What a small binder needs to grip a CinA C-terminal domain protein

The target is a CinA C-terminal domain-containing protein from Fibrobacter; the sequence shown may be only one domain of it. The binder is a 64-residue minibinder, improved by trying substitutions one design after another, always on the best version so far, called the reference. Every structure and outcome here was computed; nothing was measured in a laboratory.

Target sequence: MDNEMNIKELAQEIQKALLARGEMMATAESLTGGLVASHIVDIPGSSAILAGGIVAYQNEVKESLLGVPHEVLENQGAVSAETVKAMAEGARKKFGCEWAIATSGIAGPTGAEPGKPVGTVWMAVANSLQNEAFCKIFEGNRTEVREKSVYSVLGKLLFLLNNQKSTCTSEH

Starting binder: MRFEDLSPEIQRELLRKVSKILRQVQESGLRAPLIIVEVRVGGRTYEFYFYFDENGRVVRVELR

Predicted starting complex, target first:
Amino acid sequence: MDNEMNIKELAQEIQKALLARGEMMATAESLTGGLVASHIVDIPGSSAILAGGIVAYQNEVKESLLGVPHEVLENQGAVSAETVKAMAEGARKKFGCEWAIATSGIAGPTGAEPGKPVGTVWMAVANSLQNEAFCKIFEGNRTEVREKSVYSVLGKLLFLLNNQKSTCTSEH
Amino acid sequence: MRFEDLSPEIQRELLRKVSKILRQVQESGLRAPLIIVEVRVGGRTYEFYFYFDENGRVVRVELR
């Protein structure tokens, strides 16, 4: 079963949708290490829609730069719905963007936790109207898990862009 | 593709892999209304959508 779009096509459609809405995005990435932002940047003209991103690989960085509450990291862990929702909202506020995505997960080959096998990835997409987190457990090596995470979070972003009304009423 | 349209051999292997992951998820107390589990069998990738109630029990499973 083949997908309808590849990552490049997703990024192109996201850029088109953000331009049409007059909105920008930011990224908060852990396991993907900047790959989400990188795929957005690959599309010429992306400076019009990407404000920036934070690679928050350590919990301390999630706290200090993205405002993830310490108790969330302590109680639910870095790979959790609560953490990625806080990361996404933190990026929205830090960069002043309408949209932000977040990724946090276990790319492997090590790092499994009780109930969070290798391949467990929490992702979030946030704007002013909602902050949705979702979880996938991918099969594959470290590179495949990271790449599939990029695909999944960008796919969700595009879905929301195409199915939510604009929060910005611009009189251009 | 519907699960019942797959060969008995593929069905058995999918259930084995998925059951292992689901057990790990349920034993930990991980709580989410939806978890999507990806497994590979015979060179093909399958996605199972697991829907959970507020008690962490599976209430619906979809193969997509």

In the starting model, the binder's first strand lay along a target strand, with I36 and E38 pairing backbone to backbone with the target's C135 and I137. E38 also formed a salt bridge with the target's K148, a helix residue. R40, further along the binder strand, had its backbone bonded to the target's E139 and its side chain paired with the target's E144, though it sat close to the like-charged K148. From the binder's first helix, K17 made a salt bridge with E139 and S28 touched G115. In the loop after that helix, A32 rested on W122. On the second strand, E47 paired with K136.

1. The first design carried E38A, in the middle of the binder's pairing strand. The substitution was predicted to be strongly deleterious, so the reference stayed as it was. E38 had touched the target's F138 and K148, with a salt bridge to the latter. Alanine has no charge and little bulk to replace that, which may be why the model no longer placed the binder with confidence.

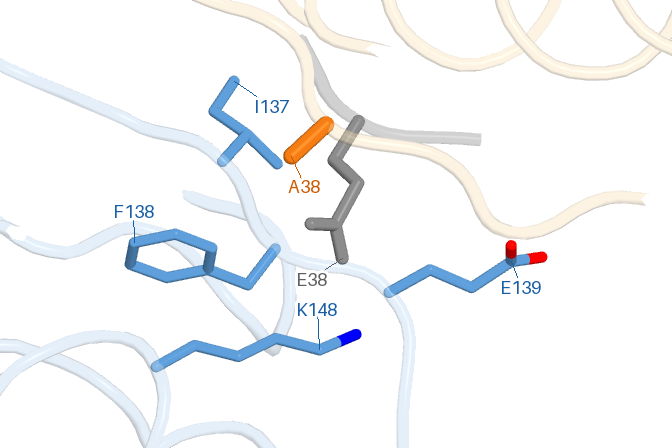
E38A on the binder, shown with the old side chain in gray, the new one in orange and the target's I137, F138, E139 and K148 in blue. Dashes in these pictures mark polar contacts in a single prediction; the text goes by what most predictions agree on, which may be fewer bonds.

2. Next came R40V, two residues along the same strand. It was predicted to be beneficial and became the new reference. Valine gave up arginine's salt bridge with the target's E144 but kept the backbone hydrogen bond and the packing at E139. A likely reason for the gain is that a positive charge no longer sat near the target's K148.

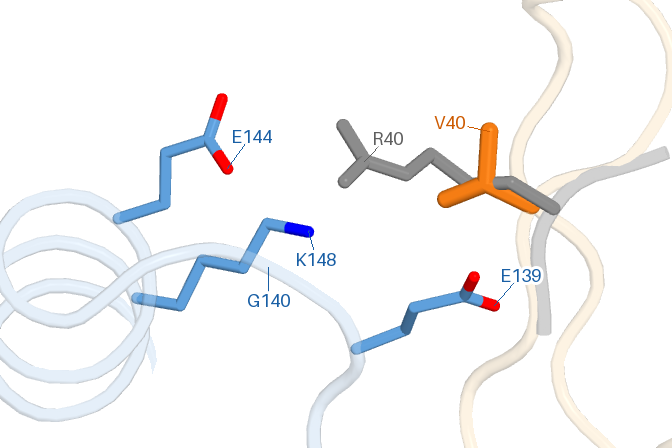
R40V on the binder, with the target's E139, G140, E144 and K148.

3. This design paired Q24K, on the first helix, with V39D, on the first strand. Together they were predicted to be strongly deleterious, and the reference was kept. Q24 had lightly touched the target's G115 and P117, and V39 had brushed E139. The new model had no trustworthy placement. An acid at 39 would face the like charge of E139, a possible cause, but the pair cannot be separated.

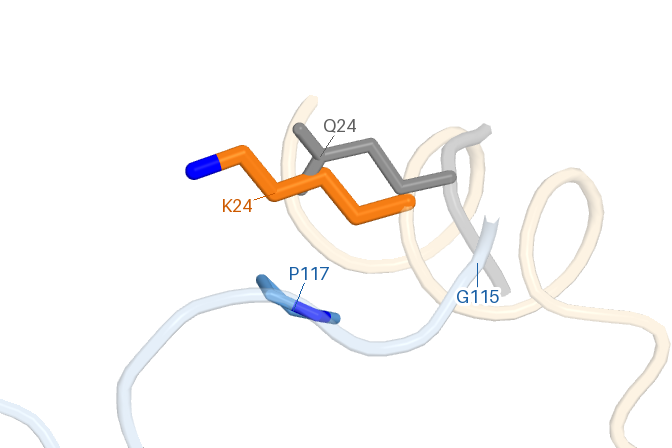
Q24K, laid onto the earlier design's pose, with the target's G115 and P117.

4. V39L was then tried alone. The prediction was neutral, and the reference did not change. Leucine, like valine, made only light contact with the target's E139. Nearby, E38 lost its packing on K148 and V40 its packing on E139, yet the backbone pairing held. One greasy side chain had replaced another, which may explain the small effect.

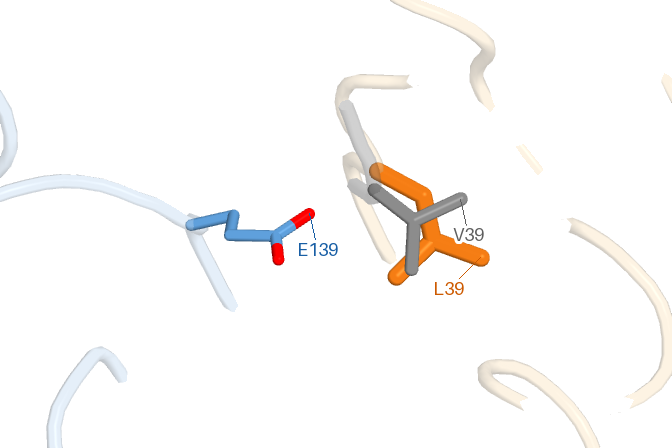
V39L on the binder, with the target's E139.

5. A32I, in the loop, was combined with E47D, on the second strand. The pair was predicted to be beneficial and was carried forward. I32 still packed on the target's W122, and D47 kept the salt bridge with K136, as expected of another acid. The neighboring L30 gained contact with G115 and K116, while E38 lost a backbone bond to E139. The contacts do not show which substitution mattered.

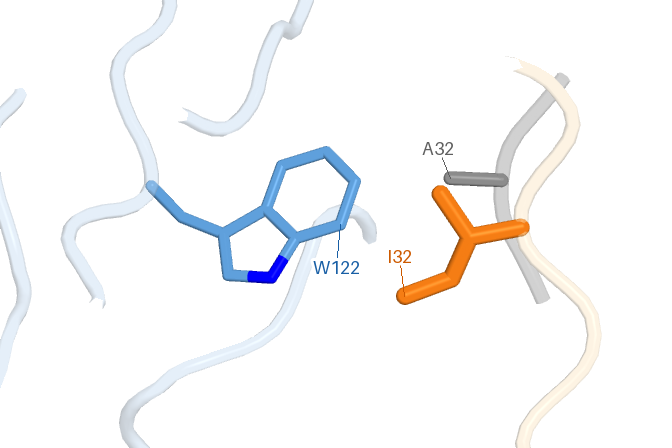
A32I on the binder, with the target's W122.

6. Three substitutions on the first strand came together: L34I, V37L and V40A. The set was predicted to be strongly deleterious, leaving the reference in place. L34 had no steady contact with the target, V37 only grazed I137, and V40 held E139. Confidence in the binder's placement was lost. All three swaps kept the side chains nonpolar, so the contacts offer no clear explanation.

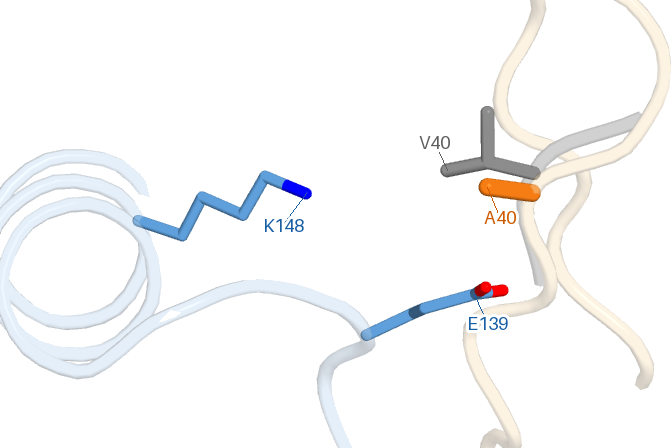
V40A, laid onto the earlier design's pose, with the target's E139 and K148.

7. Q26M and S28G, on the first helix, were joined by L30Y in the loop. This trio was predicted to be beneficial and became the reference. M26, like Q26, did not touch the target, and G28 kept the light contact with P114 and G115. Y30 packed on K116, where L30 had also touched G115. Tyrosine's mix of aromatic ring and polar hydroxyl may suit this spot, though its share of the gain is unknown.

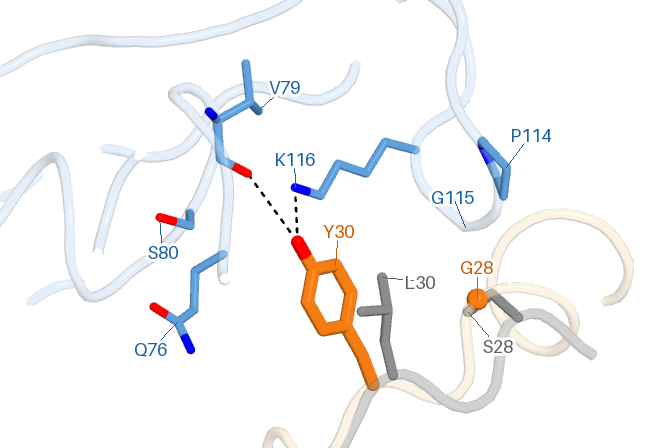
L30Y and S28G on the binder, with the target's Q76, V79, S80, P114, G115 and K116.

8. E38V returned to the middle of the pairing strand, alongside F50N on the second strand. The combination was predicted to be beneficial and was adopted. V38 lost the salt bridge with the target's K148 but packed on K136 and F138, and its backbone paired with I137 and E139. Valine offers more nonpolar surface than alanine, which may help against F138. Position 50 touched nothing on the target, before or after, so its part is unclear.

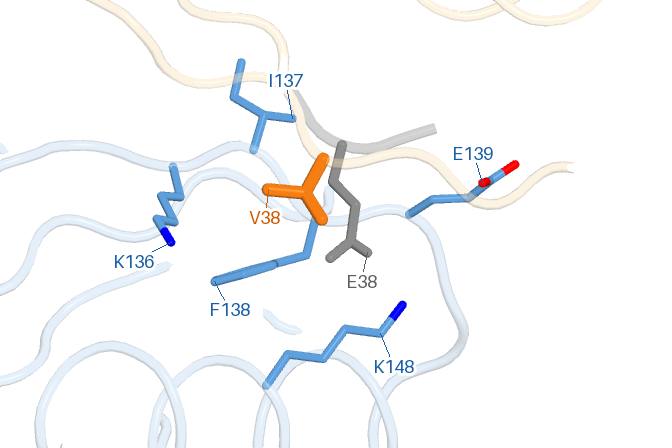
E38V on the binder, with the target's K136, I137, F138, E139 and K148.

9. Two larger aromatic side chains were introduced, Q24F on the helix and I32Y in the loop. They were predicted to be deleterious, and the reference stood. F24 added contacts with the target's G115 and K116 to the one with P117. Y32 reached A81 and E82, hydrogen bonding to the latter, but left C135. Meanwhile Y30 lost G115 and its hydrogen bond to W122. The extra bulk may have disturbed Y30, so more contact did not mean a better prediction.

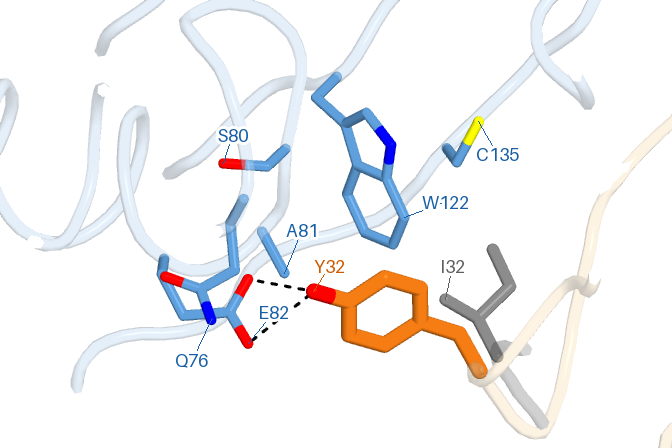
I32Y on the binder, with the target's Q76, S80, A81, E82, W122 and C135.

10. Y51F, on the second strand, removed a single hydroxyl group. Its effect was predicted to be neutral, so nothing was carried forward. Neither Y51 nor F51 had steady contact with the target, which fits the lack of change.

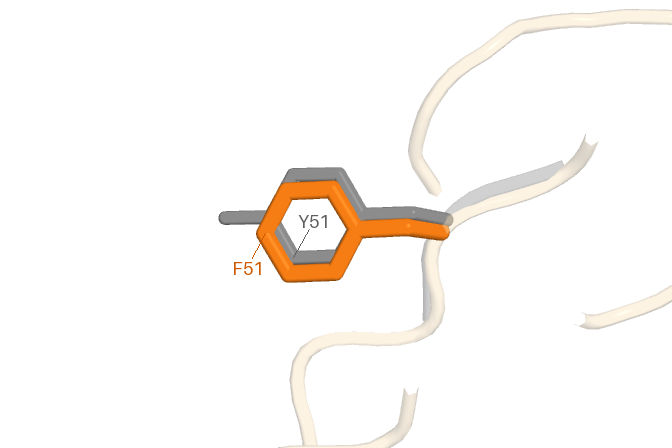
Y51F on the binder, where no target residue is close enough to be drawn.

11. Y30F in the loop was paired with V40K on the first strand. The design was predicted to be strongly deleterious, and the reference remained. Y30 had packed on the target's G115 and K116 and hydrogen bonded to W122; F30 held none of these. Phenylalanine lacks the hydroxyl, a plausible part of the loss. K40 kept its backbone bond to E139, but its share of the harm cannot be told apart.

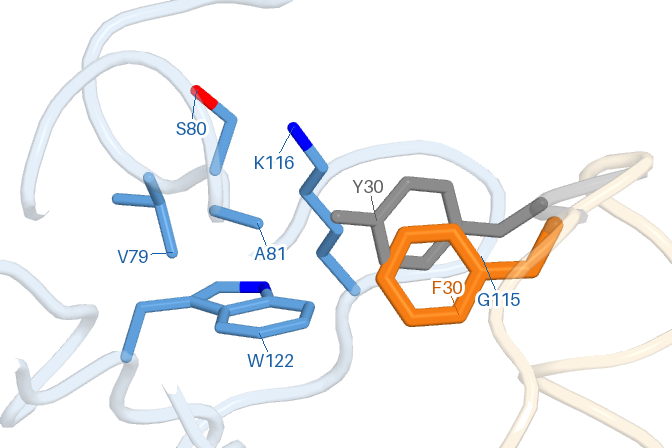
Y30F on the binder, with the target's V79, S80, A81, G115, K116 and W122.

12. I21V, on the helix, came with T45D, on the second strand. The two were predicted to be beneficial and formed the new reference. V21 kept its predecessor's packing on the target's I137. T45 had made no steady contact, whereas D45 formed a salt bridge with K148. That new pairing of opposite charges probably helped, and V40 also regained its packing on E139.

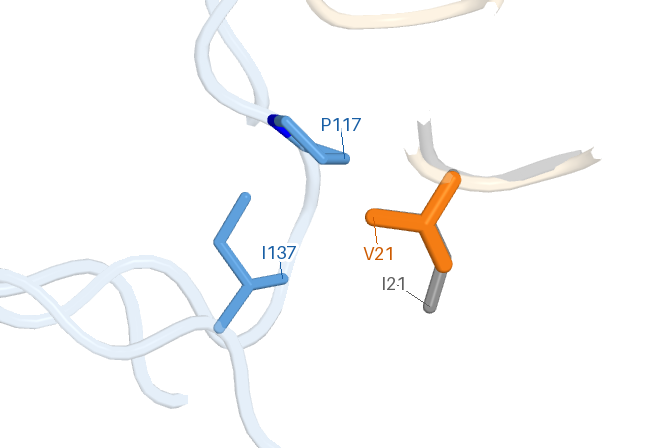
I21V on the binder, with the target's P117 and I137.

13. Q24M and V39L were tested together, on helix and strand. The result was predicted to be deleterious, so the reference was retained. M24 still packed on the target's P117, and L39 now packed on E139, while V40 let go of that same residue. V39L alone had looked neutral in an earlier reference, but the contacts do not settle whether Q24M was to blame here.

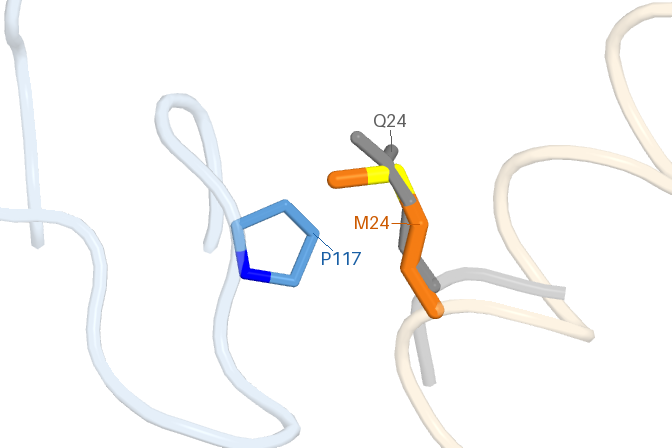
Q24M on the binder, with the target's P117.

14. D45G tested the second strand's acid by itself. It was predicted to be deleterious, and D45 stayed in the reference. Glycine has no side chain to pair with the target's K148, so the salt bridge vanished, the likeliest reason for the drop. V40 also lost its packing on E139.

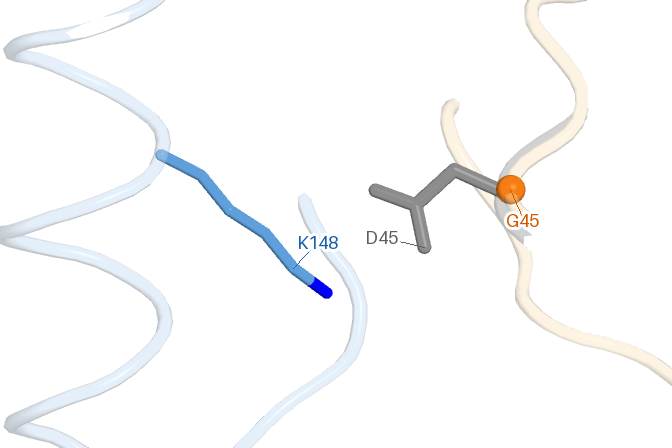
D45G on the binder, with the target's K148.

15. Y30E in the loop was joined by V38P in the pairing strand. Together they were predicted to be strongly deleterious, and neither was kept. P38 still packed on the target's K136 and F138 but lost its backbone bonds to I137 and E139. Proline has no backbone N-H to offer, a probable contributor. E30 only lightly met Q76 and K116, and K17 lost its salt bridge with E139.

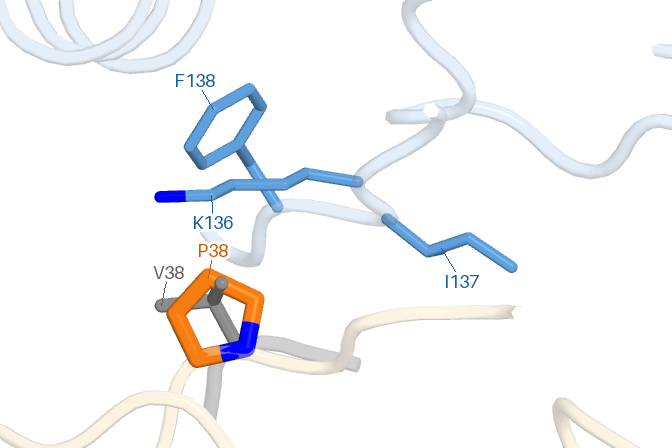
V38P on the binder, with the target's K136, I137 and F138.

16. V40R and D45T put the starting residues back at both positions. The pair was predicted to be deleterious, and the reference was unchanged. R40 kept its backbone bond to the target's E139 but not the packing, T45 had no steady contact, and V38 lost its backbone bond to E139. Both changes make the binder more positive around K148, which may explain the result.

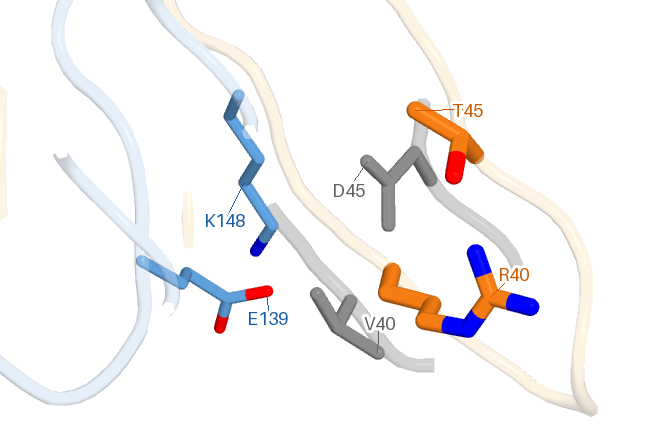
V40R and D45T on the binder, with the target's E139 and K148.

17. R31N and I32A, neighbors in the loop, were swapped in together. They were predicted to be neutral, and the reference was left alone. Position 31 had no steady contact with the target in either form. A32 held W122 but gave up C135, while Y30 gained packing on W122, which may have made up for the smaller side chain.

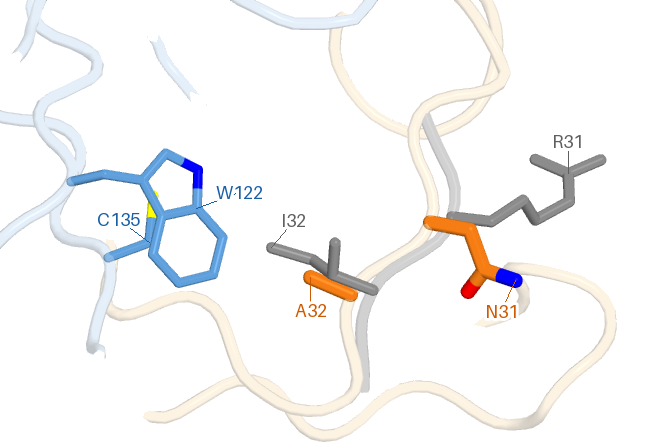
I32A and R31N on the binder, with the target's W122 and C135.

The best design overall was therefore the reference set by I21V + T45D, which also carried every earlier substitution that was kept. Compared with the starting binder, it was predicted to be strongly improved.

Final binder: MRFEDLSPEIQRELLRKVSKVLRQVMEGGYRIPLIIVVVVVGGRDYDFYNYFDENGRVVRVELR

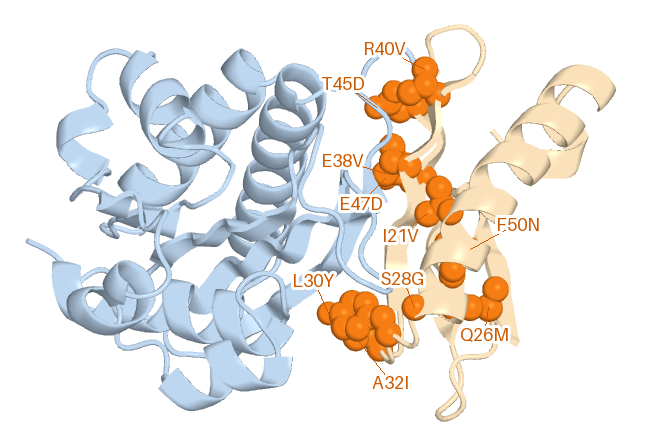
The whole final complex, with the target in pale blue, the binder in pale orange and the side chains that differ from the start as orange spheres.

What the predictions favor for this target is a binder strand paired along C135 to E139, with charges matched around it. I36 and V38 carry the backbone pairing. Position 38 favors a side chain with some reach: glutamate served at first and valine later, while alanine failed alone and proline failed in a pair. Position 40 favors valine over arginine. Lysine there also did badly, though alongside another change, so extra positive charge near K148 is best avoided. An acid at 45 is the better answer to K148, as the loss of D45 alone suggested. K17 facing E139 and an acid at 47 facing K136 round out the charge pairs.

In the loop, tyrosine at 30 is favored beside G115, K116 and W122; phenylalanine and glutamate both fared badly, each in a pair. Position 32 favors a modest nonpolar side chain against W122, with alanine and isoleucine looking similar and tyrosine worse in company. On the helix, a nonpolar residue at 21 suits I137. Glutamine at 24 remains the safe choice near P117, since lysine, phenylalanine and methionine appeared only in pairs that did worse. At 39, valine or leucine seems acceptable, but an acid near E139 is a risk.